The target is a type II toxin-antitoxin system HicB family antitoxin from Bacillota, or possibly one domain of it: MKTLNDYMKMAYRMEIVEDKEEGGYVVSYPDLPGCITCGETIEAAVANAVDAKKAWIEAALEEEIEIHEPDNLEEDSGPFKLRIPRSLHR

The starting antibody Fv, with its heavy chain (HC) and light chain (LC) each numbered sequentially: VH: EVKLVESGGGLVQPGGSLKLSCATSGFTFRDFNMYWVRQNSEKRLEWVAFILRIRDITFYADIVKGRFTISRDNAKNTLYLQMSRLKSEDTAMYYCTRESETKLKKHLSRRYLEDWGQGTLVTVSA VL: DIQMTQTTSSLSASLGDRVTISCRASQDIYKYLNWYQQKPDGTVKLLIFYASRLASGVPSRFSGSGSGTDYSLTISNLEQEDIATYFCQQSYQQELTFGGGTKLEIL

The two are predicted to dock like this:
């Protein structure tokens, strides 16, 4: 049985898109359907996204909605992960 | 009690433009995500666009992206769809829809369409 | 995009019958599957959300089931008012997609 804290540690990918027409950034989580927010700076948008993830998972646990786990080859130890491009490994 | 009334449809030539409106009542419009869905002559339903209540963030189906603009006026309780560079494939009945109310916080969307209008017909024909 | 397939485009049944309408997704949609009813006059309403949950005001003779890629809508004890076309729709991805519809006629 997984808790809110367990899910918050998982590496859900963020998609960040700049809104060049009105400014700011939109952030969504592809693996958390409907978890979307925004901010005027990347820093604000990411902070809002972490809050949105928490709110999404809290509601899903309350409503007994299945929470899809990310496909992750590495064990998640925090809210952020660094990925090394394959070209740098060679 | 919830009412969604579309208008602005009509006959237009290819390459033309139309602006659809959806007048709403019976709910607090600014608190809801809103959608446009269309039904073509083959009776297939196609999502067109949606607009979130937060910062009016918009999303579009790939086939209309760059040609259509969804917008809302919370003071008038009205949803809009500006359509440009219309093609014969855009011929359809256009429905205004409202996402269901949820317990989720304002940053979230369930993406299911509880309330639908009666539609407004757009015909694109030479 | 996730393709939604309703292989039965039309079916006929008698009053009081039990019918099942199938819907298949091209990938797992984790129960983010909704059902809509479109009456002959064009009126559309939500029947089922999250695969199996009844929308407000929908009679209990409607039920939904399924998981993964395979979903179904069951209508028990058919009534005349159930003459309609039934559409499934996935809400897992941002690009929302609908099945082609299944038209139900009552003989």
């Amino acid at each position: 049985m997984k808790t809110l804290n367990d899910y918050m540690k998982m590496a859900y990918r963020m998609e960040i898109v700049e809104d060049k027409e009105e400014g700011g950034y939109v952030v969504s989580y592809p693996d958390l359907p409907g978890c979307i927010t925004c901010g005027e700076t990347i820093e604000a948008a990411v902070a809002n996204a972490v809050d949105a993830k928490k709110a999404w998972i809290e509601a899903a646990l309350e409503e007994e909605i299945e929470i899809h786990e990310p496909d992750n080859l590495e064990e998640d130890s925090g809210p952020f992960k660094l990925r090394i491009p394959r070209s740098l490994h060679r | 009690e919830v009412k969604l009334v579309e208008s602005g449809g009509g006959l237009v030539q290819p390459g033309g433009s139309l602006k659809l409106s959806c007048a709403t009542s019976g709910f607090t419009f600014r608190d809801f995500n809103m959608y446009w869905v269309r039904q073509n002559s083959e009776k297939r339903l196609e999502w067109v666009a949606f607009i979130l209540r937060i910062r009016d963030i918009t999303f579009y189906a790939d086939i209309v992206k760059g040609r259509f603009t969804i917008s809302r006026d919370n003071a008038k309780n009205t949803l809009y769809l500006q359509m440009s560079r219309l093609k014969s494939e855009d011929t359809a009945m256009y429905y205004c829809t409202r996402e269901s109310e949820t317990k989720l916080k304002k940053h979230l969307s369930r993406r299911y369409l509880e309330d639908w209008g009666q539609g407004t017909l757009v015909t694109v024909s030479a | 995009d996730i393709q939604m397939t309703q292989t039965t485009s039309s079916l006929s049944a008698s009053l009081g019958d039990r019918v099942t309408i199938s819907c298949r997704a091209s990938q797992d949609i984790y129960k983010y599957l909704n059902w809509y009813q479109q009456k002959p006059d064009g009126t559309v309403k939500l029947l089922i959300f999250y695969a199996s949950r009844l929308a407000s005001g929908v009679p209990s003779r409607f039920s939904g089931s399924g998981s993964g890629t395979d979903y179904s809508l069951t209508i028990s004890n058919l009534e005349q008012e159930d003459i309609a076309t039934y559409f499934c729709q996935q809400s897992y991805q941002q690009e929302l997609t609908f099945g082609g519809g299944t038209k139900l006629e009552i003989l």

However plausible they look, all structures and binding effects here are computed rather than measured.

## Variant 1: HC 103 and LC 50

With HC p.Lys103His + LC p.Tyr50Asn, the binder is predicted to hold the target less tightly. In CDR-H3, Lys103 only grazes target Glu62 and Glu63, while histidine hydrogen-bonds to Glu63. In CDR-L2, Tyr50 rests on target Ile65 and hydrogen-bonds to the Glu66 backbone. The shorter asparagine keeps only the packing.

The pose also shifts: HC Phe50 and Phe59 meet target Phe80, while contacts with target Ile36, Cys38 and Ala59 are lost. Either substitution could be responsible, and the starting design remains the parent.

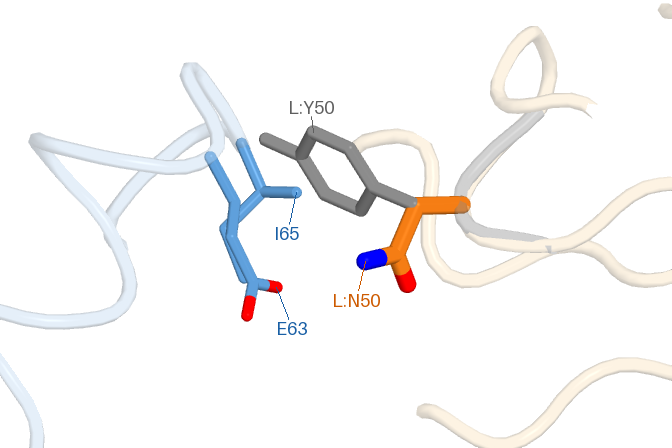
LC p.Tyr50Asn near target Glu63 and Ile65 (blue), with the old side chain in gray, the new one in orange and the old binder laid onto the new pose. Only one of the repeated predictions is pictured each time, with dashes for its possible hydrogen bonds; a bond that most other predictions lack is treated as absent in the text.

## Variant 2: HC 110 and LC 30

Introduced into this binder, HC p.Arg110Asn + LC p.Tyr30Ser is roughly neutral for predicted binding. CDR-H3 loses the salt bridge from Arg110 to target Glu63, and asparagine finds no stable partner. In CDR-L1, serine replaces the tyrosine's packing against target His68 with a hydrogen bond. The salt bridge may be dispensable, or the new bond may offset its loss. The parent stays.

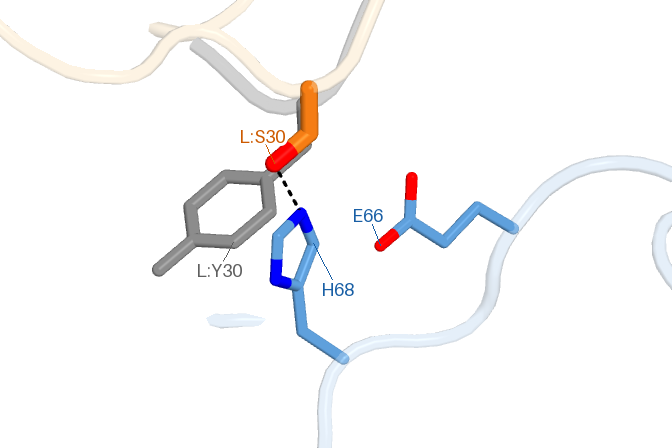
LC p.Tyr30Ser beside target Glu66 and His68.

## Variant 3: HC 54

Modelling HC p.Ile54Asn suggests essentially unchanged binding. Neither residue at this CDR-H2 position makes a lasting contact with the target, which probably explains why a polar side chain can replace a hydrophobic one. Elsewhere, HC Lys103 gains a salt bridge to target Glu62 and HC Leu52 slips off target Ile36. The substitution is not kept.

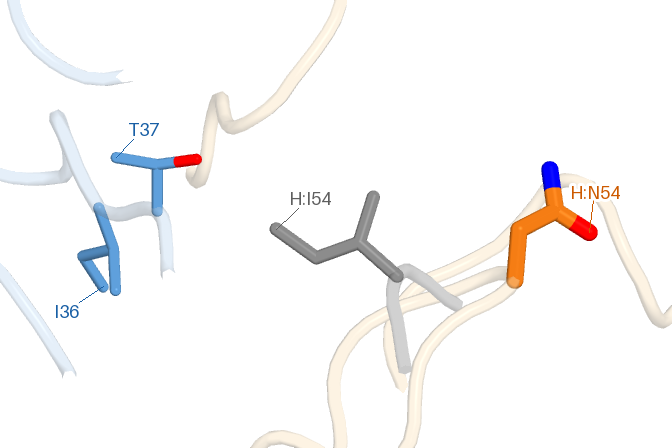
HC p.Ile54Asn near target Ile36 and Thr37.

## Variant 4: HC 57 and LC 91

The predicted interaction between the target and the HC p.Ile57Trp + LC p.Ser91Ile variant suffers. Ile57, in CDR-H2, lies against Val26 and Cys38 on the target's strands. Tryptophan keeps Cys38 but trades Val26 for Thr37, and HC Leu52 loses target Ile36. Position 91 in CDR-L3 merely brushes target Pro33 with either residue. The indole may be too bulky for this patch, though the light-chain substitution could share the blame. Both are dropped.

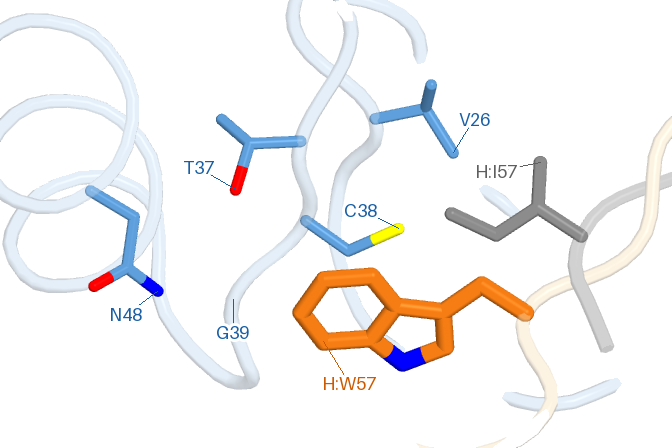
HC p.Ile57Trp among target Val26, Thr37 and Cys38.

## Variant 5: HC 57 and HC 107

For HC p.Ile57Val + HC p.His107Phe, predicted affinity stays near the parent's. The smaller valine still reaches target Val26 but no longer Cys38. In CDR-H3, His107 packs against target Thr37 and Ala52 and hydrogen-bonds to Thr37. Phenylalanine gives up Thr37 and leans on helix residues Ala52 and Ala55.

Both rings leave intact the backbone-to-backbone hydrogen bond with target Ile36, which may matter more than the side chain's polarity. The parent is unchanged.

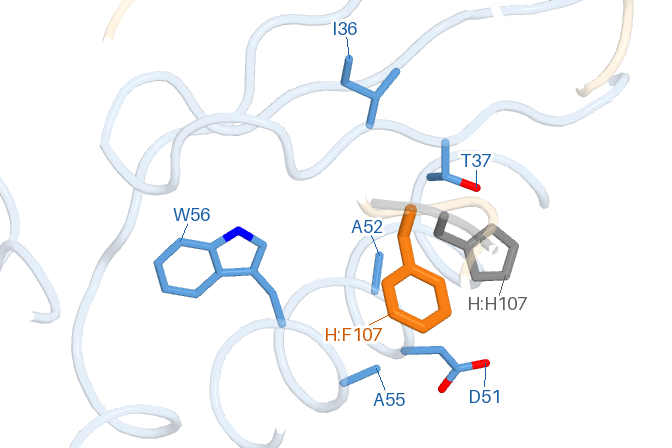
HC p.His107Phe with target Ile36, Thr37, Ala52 and Ala55.

## Variant 6: HC 109

With HC p.Ser109Gln, the binder is expected to grip the target more tightly. Serine at this CDR-H3 position makes a main-chain hydrogen bond with the backbone of target Gly34. Glutamine preserves it and also packs against that residue. Glycine has no side chain, so it plausibly leaves room for a longer neighbor to lie across the loop. HC Ile54 also settles against target Thr37. This variant becomes the parent.

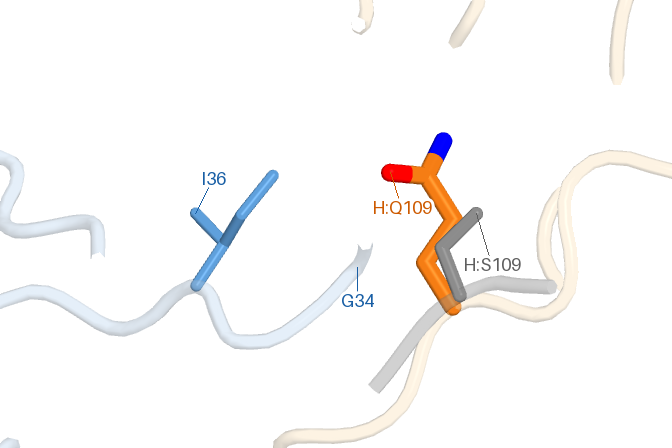
HC p.Ser109Gln next to target Gly34 and Ile36.

## Variant 7: LC 53 and LC 94

Introducing LC p.Arg53Thr + LC p.Gln94Asn is a major setback for predicted binding. In the parent, Arg53 reaches from CDR-L2 to hydrogen-bond with the backbones of target Glu63 and Glu64, where a helix gives way to a loop. Gln94, in CDR-L3, hardly meets target Ile36.

The variant has no reliable docking, so its contacts cannot be read. Threonine lacks arginine's reach and charge, making it the likelier culprit, but it is not tested alone. Neither substitution is kept.

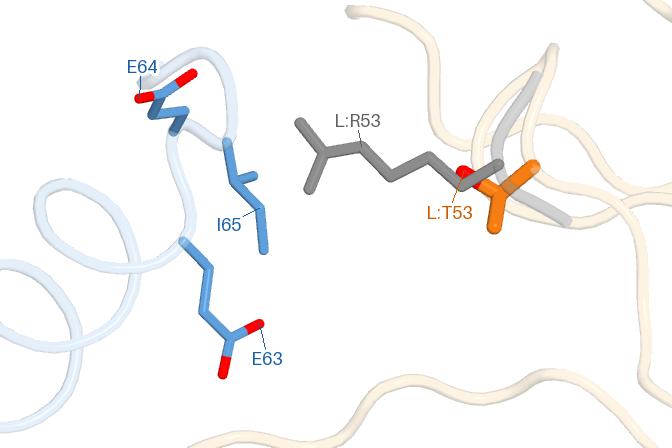
LC p.Arg53Thr near target Glu63, Glu64 and Ile65.

## Variant 8: LC 92

Modelling LC p.Tyr92Phe points to about the same binding as the parent. Both side chains pack from CDR-L3 against target Pro33. Aromatic faces sit well on proline rings, and the tyrosine hydroxyl seems to add little here. The parent keeps its tyrosine.

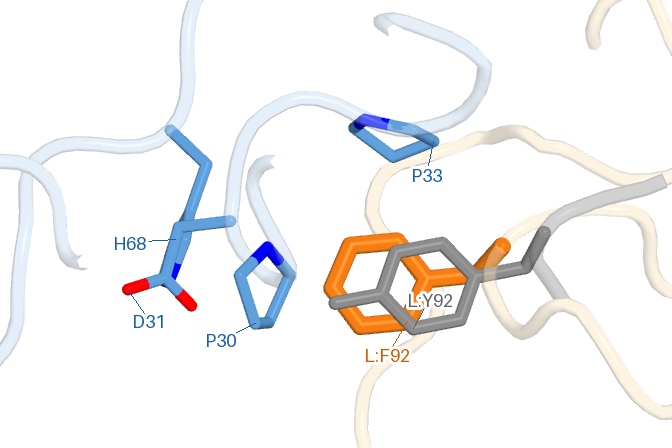
LC p.Tyr92Phe with target Pro30, Asp31, Pro33 and His68.

## Variant 9: HC 52 and LC 30

The computed interaction with the target suffers badly in the HC p.Leu52Lys + LC p.Tyr30Phe variant. Leu52, in CDR-H2, packs against target Ile36. Lysine instead hydrogen-bonds to that residue's backbone, and nearby HC Ile54 loses target Thr37. LC Phe30 rests on target His68 just as tyrosine does.

Placing a charge against a hydrophobic patch probably costs more than the hydrogen bond repays, although the pairing leaves this unproven. Both substitutions are discarded.

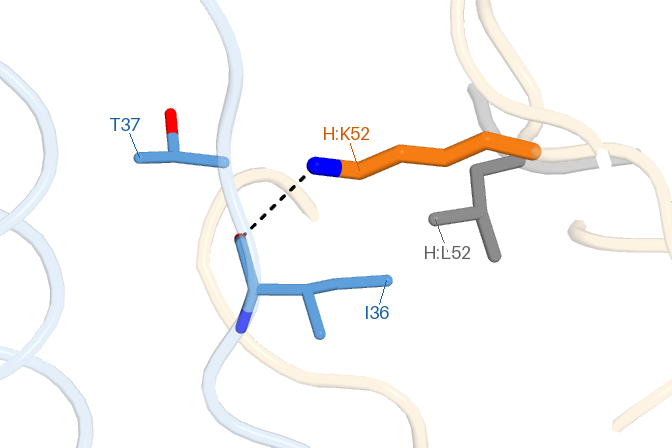
HC p.Leu52Lys beside target Ile36 and Thr37.

## Variant 10: HC 104 and LC 92

For HC p.Leu104Phe + LC p.Tyr92Ile, predicted affinity falls far below the parent's. In the parent, Leu104 in CDR-H3 touches Ala59 on a target helix, and LC Tyr92 covers target Pro33. The variant cannot be placed with confidence. A larger ring might crowd the helix, or a branched side chain might fit the proline poorly, and this pair cannot tell us which. The parent stands.

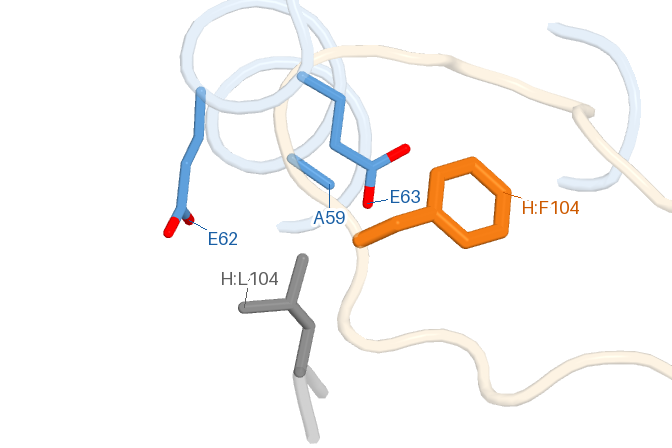
HC p.Leu104Phe near target Ala59, Glu62 and Glu63, with the variant laid onto the earlier design's pose.

## Variant 11: LC 91

With LC p.Ser91Thr, the binder is predicted to bind about as tightly as before. Threonine, like serine, only skims target Pro33, so the extra methyl group seems easily accommodated. Neighboring LC Tyr92 gains a hydrogen bond to target Asp31 without an evident payoff. The substitution is not carried forward.

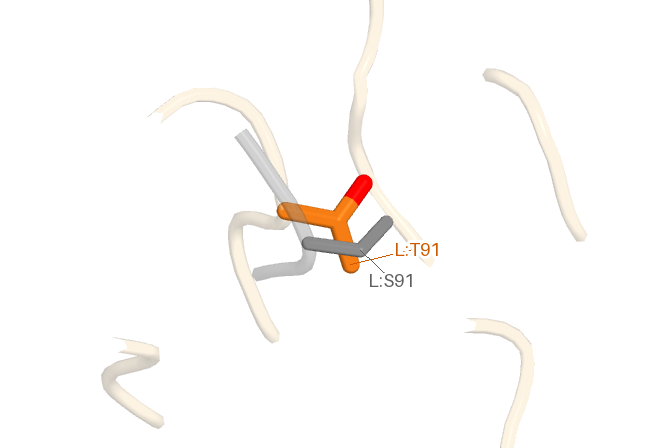
LC p.Ser91Thr, with no target residue close enough to be drawn.

## Variant 12: LC 92

Introduced alone, LC p.Tyr92Ile is a severe setback for predicted binding. The parent's ring against target Pro33 is gone, and no trustworthy pose emerges. Since phenylalanine is tolerated here, the position appears to need a flat aromatic face rather than just hydrophobicity. This substitution could account for variant 10 by itself, leaving the effect of HC p.Leu104Phe unknown. Tyrosine stays.

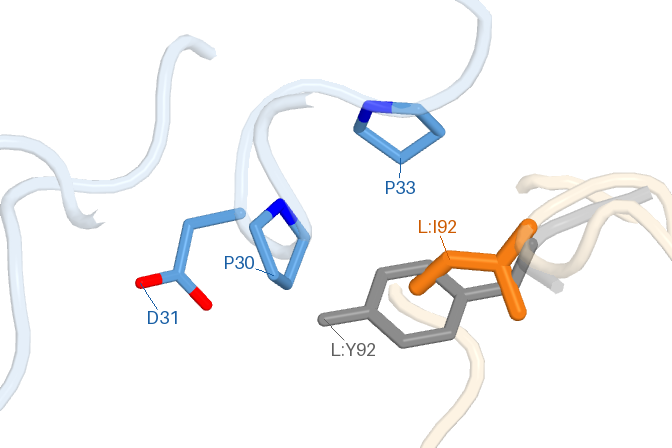
LC p.Tyr92Ile near target Pro30, Asp31 and Pro33, with the variant laid onto the earlier design's pose.

## Variant 13: HC 111 and LC 32

Modelling HC p.Arg111His + LC p.Tyr32Gly suggests much poorer binding. In the parent, Arg111 in CDR-H3 lightly touches target Pro33, Gly34 and Ile36, while Tyr32 in CDR-L1 packs against Pro33. The variant's position on the target is uncertain. Glycine removes another ring from the proline and may loosen CDR-L1, a plausible cause, though the histidine may contribute. Neither is retained.

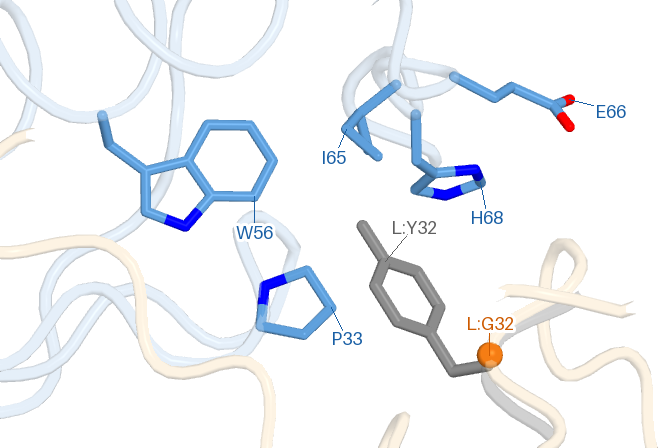
LC p.Tyr32Gly with target Pro33, Trp56, Ile65 and His68.

## Variant 14: HC 108 and LC 92

The predicted interaction between the target and the HC p.Leu108Ile + LC p.Tyr92Trp variant benefits. In CDR-H3, isoleucine packs against target Trp56 as leucine does. At LC 92, tryptophan keeps the contact with target Pro33 and spreads onto Asp31 and His68. HC Arg55 also picks up a hydrogen bond to the target's Gly23 backbone.

The broader ring is an appealing explanation and fits the aromatic preference at LC 92, but the two substitutions share the credit. Both pass into the new parent.

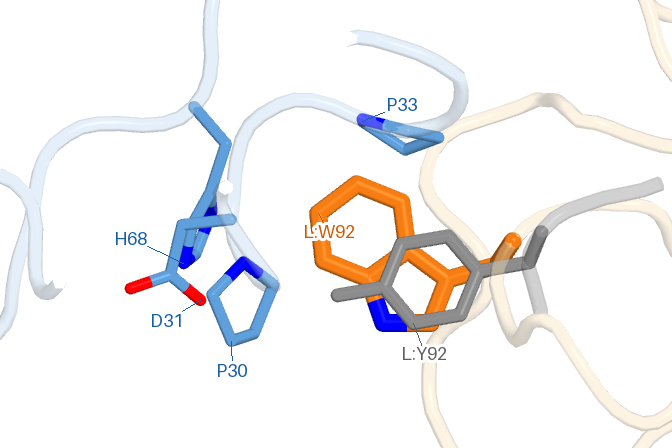
LC p.Tyr92Trp with target Pro30, Asp31, Pro33 and His68.

## Variant 15: HC 104 and HC 105

For HC p.Leu104Gly + HC p.Lys105Ser, predicted affinity improves over the parent's. In this parent, Leu104 no longer holds a stable target contact, and glycine makes none either. Lys105 grazes target Ala55 and Glu58, while serine grazes only Ala55. The contacts do not explain the gain, though smaller residues might let CDR-H3 settle more comfortably beside the helix. Both are kept.

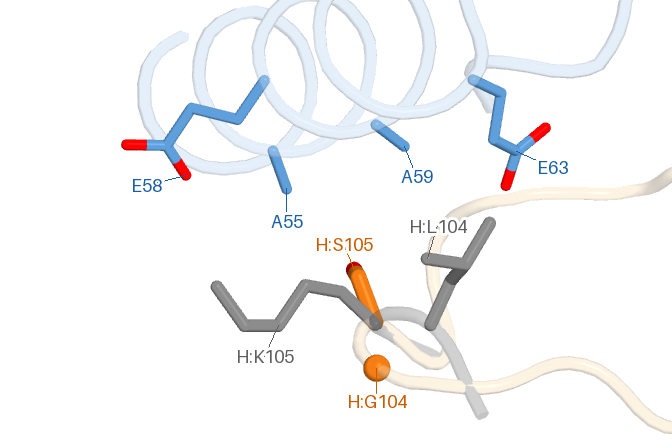
HC p.Leu104Gly + HC p.Lys105Ser near target Ala55, Glu58, Ala59 and Glu63.

## What this target wants

The best design carries HC p.Leu104Gly + HC p.Lys105Ser + HC p.Leu108Ile + HC p.Ser109Gln + LC p.Tyr92Trp. It has a confidently modelled interface and is predicted to bind far better than the starting Fv.

Its sequence: VH: EVKLVESGGGLVQPGGSLKLSCATSGFTFRDFNMYWVRQNSEKRLEWVAFILRIRDITFYADIVKGRFTISRDNAKNTLYLQMSRLKSEDTAMYYCTRESETKGSKHIQRRYLEDWGQGTLVTVSA VL: DIQMTQTTSSLSASLGDRVTISCRASQDIYKYLNWYQQKPDGTVKLLIFYASRLASGVPSRFSGSGSGTDYSLTISNLEQEDIATYFCQQSWQQELTFGGGTKLEIL

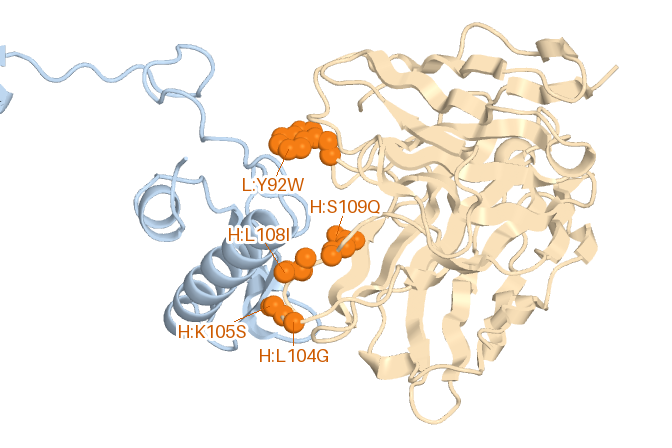
The final complex, with the target in pale blue, the binder in pale orange and side chains that differ from the start as orange spheres.

The predictions favor aromatic rings around target Pro33. LC 92 accepts tyrosine or phenylalanine, and the best design uses tryptophan, which also reaches target Asp31 and His68. LC Tyr32 looks worth keeping beside it.

In CDR-H3, they favor preserving the backbone bonds from HC 107 and 109 to target Ile36 and Gly34. That goes with a ring at 107, an aliphatic residue at 108 against target Trp56, glutamine at 109, and small residues at 104 and 105.

On the target's strands, the preference seems to be for medium-sized hydrophobic side chains: HC Leu52 on Ile36, and HC Ile57 on Val26 and Cys38. Along target residues 63 to 66, the favored designs keep LC Tyr50 and Arg53, both long enough to hydrogen-bond to the backbone.

The clearest thing to avoid is isoleucine at LC 92. On evidence from paired substitutions only, the predictions also discourage a charge at HC 52, a bulky ring at HC 57, and shortening LC 32, 50 or 53.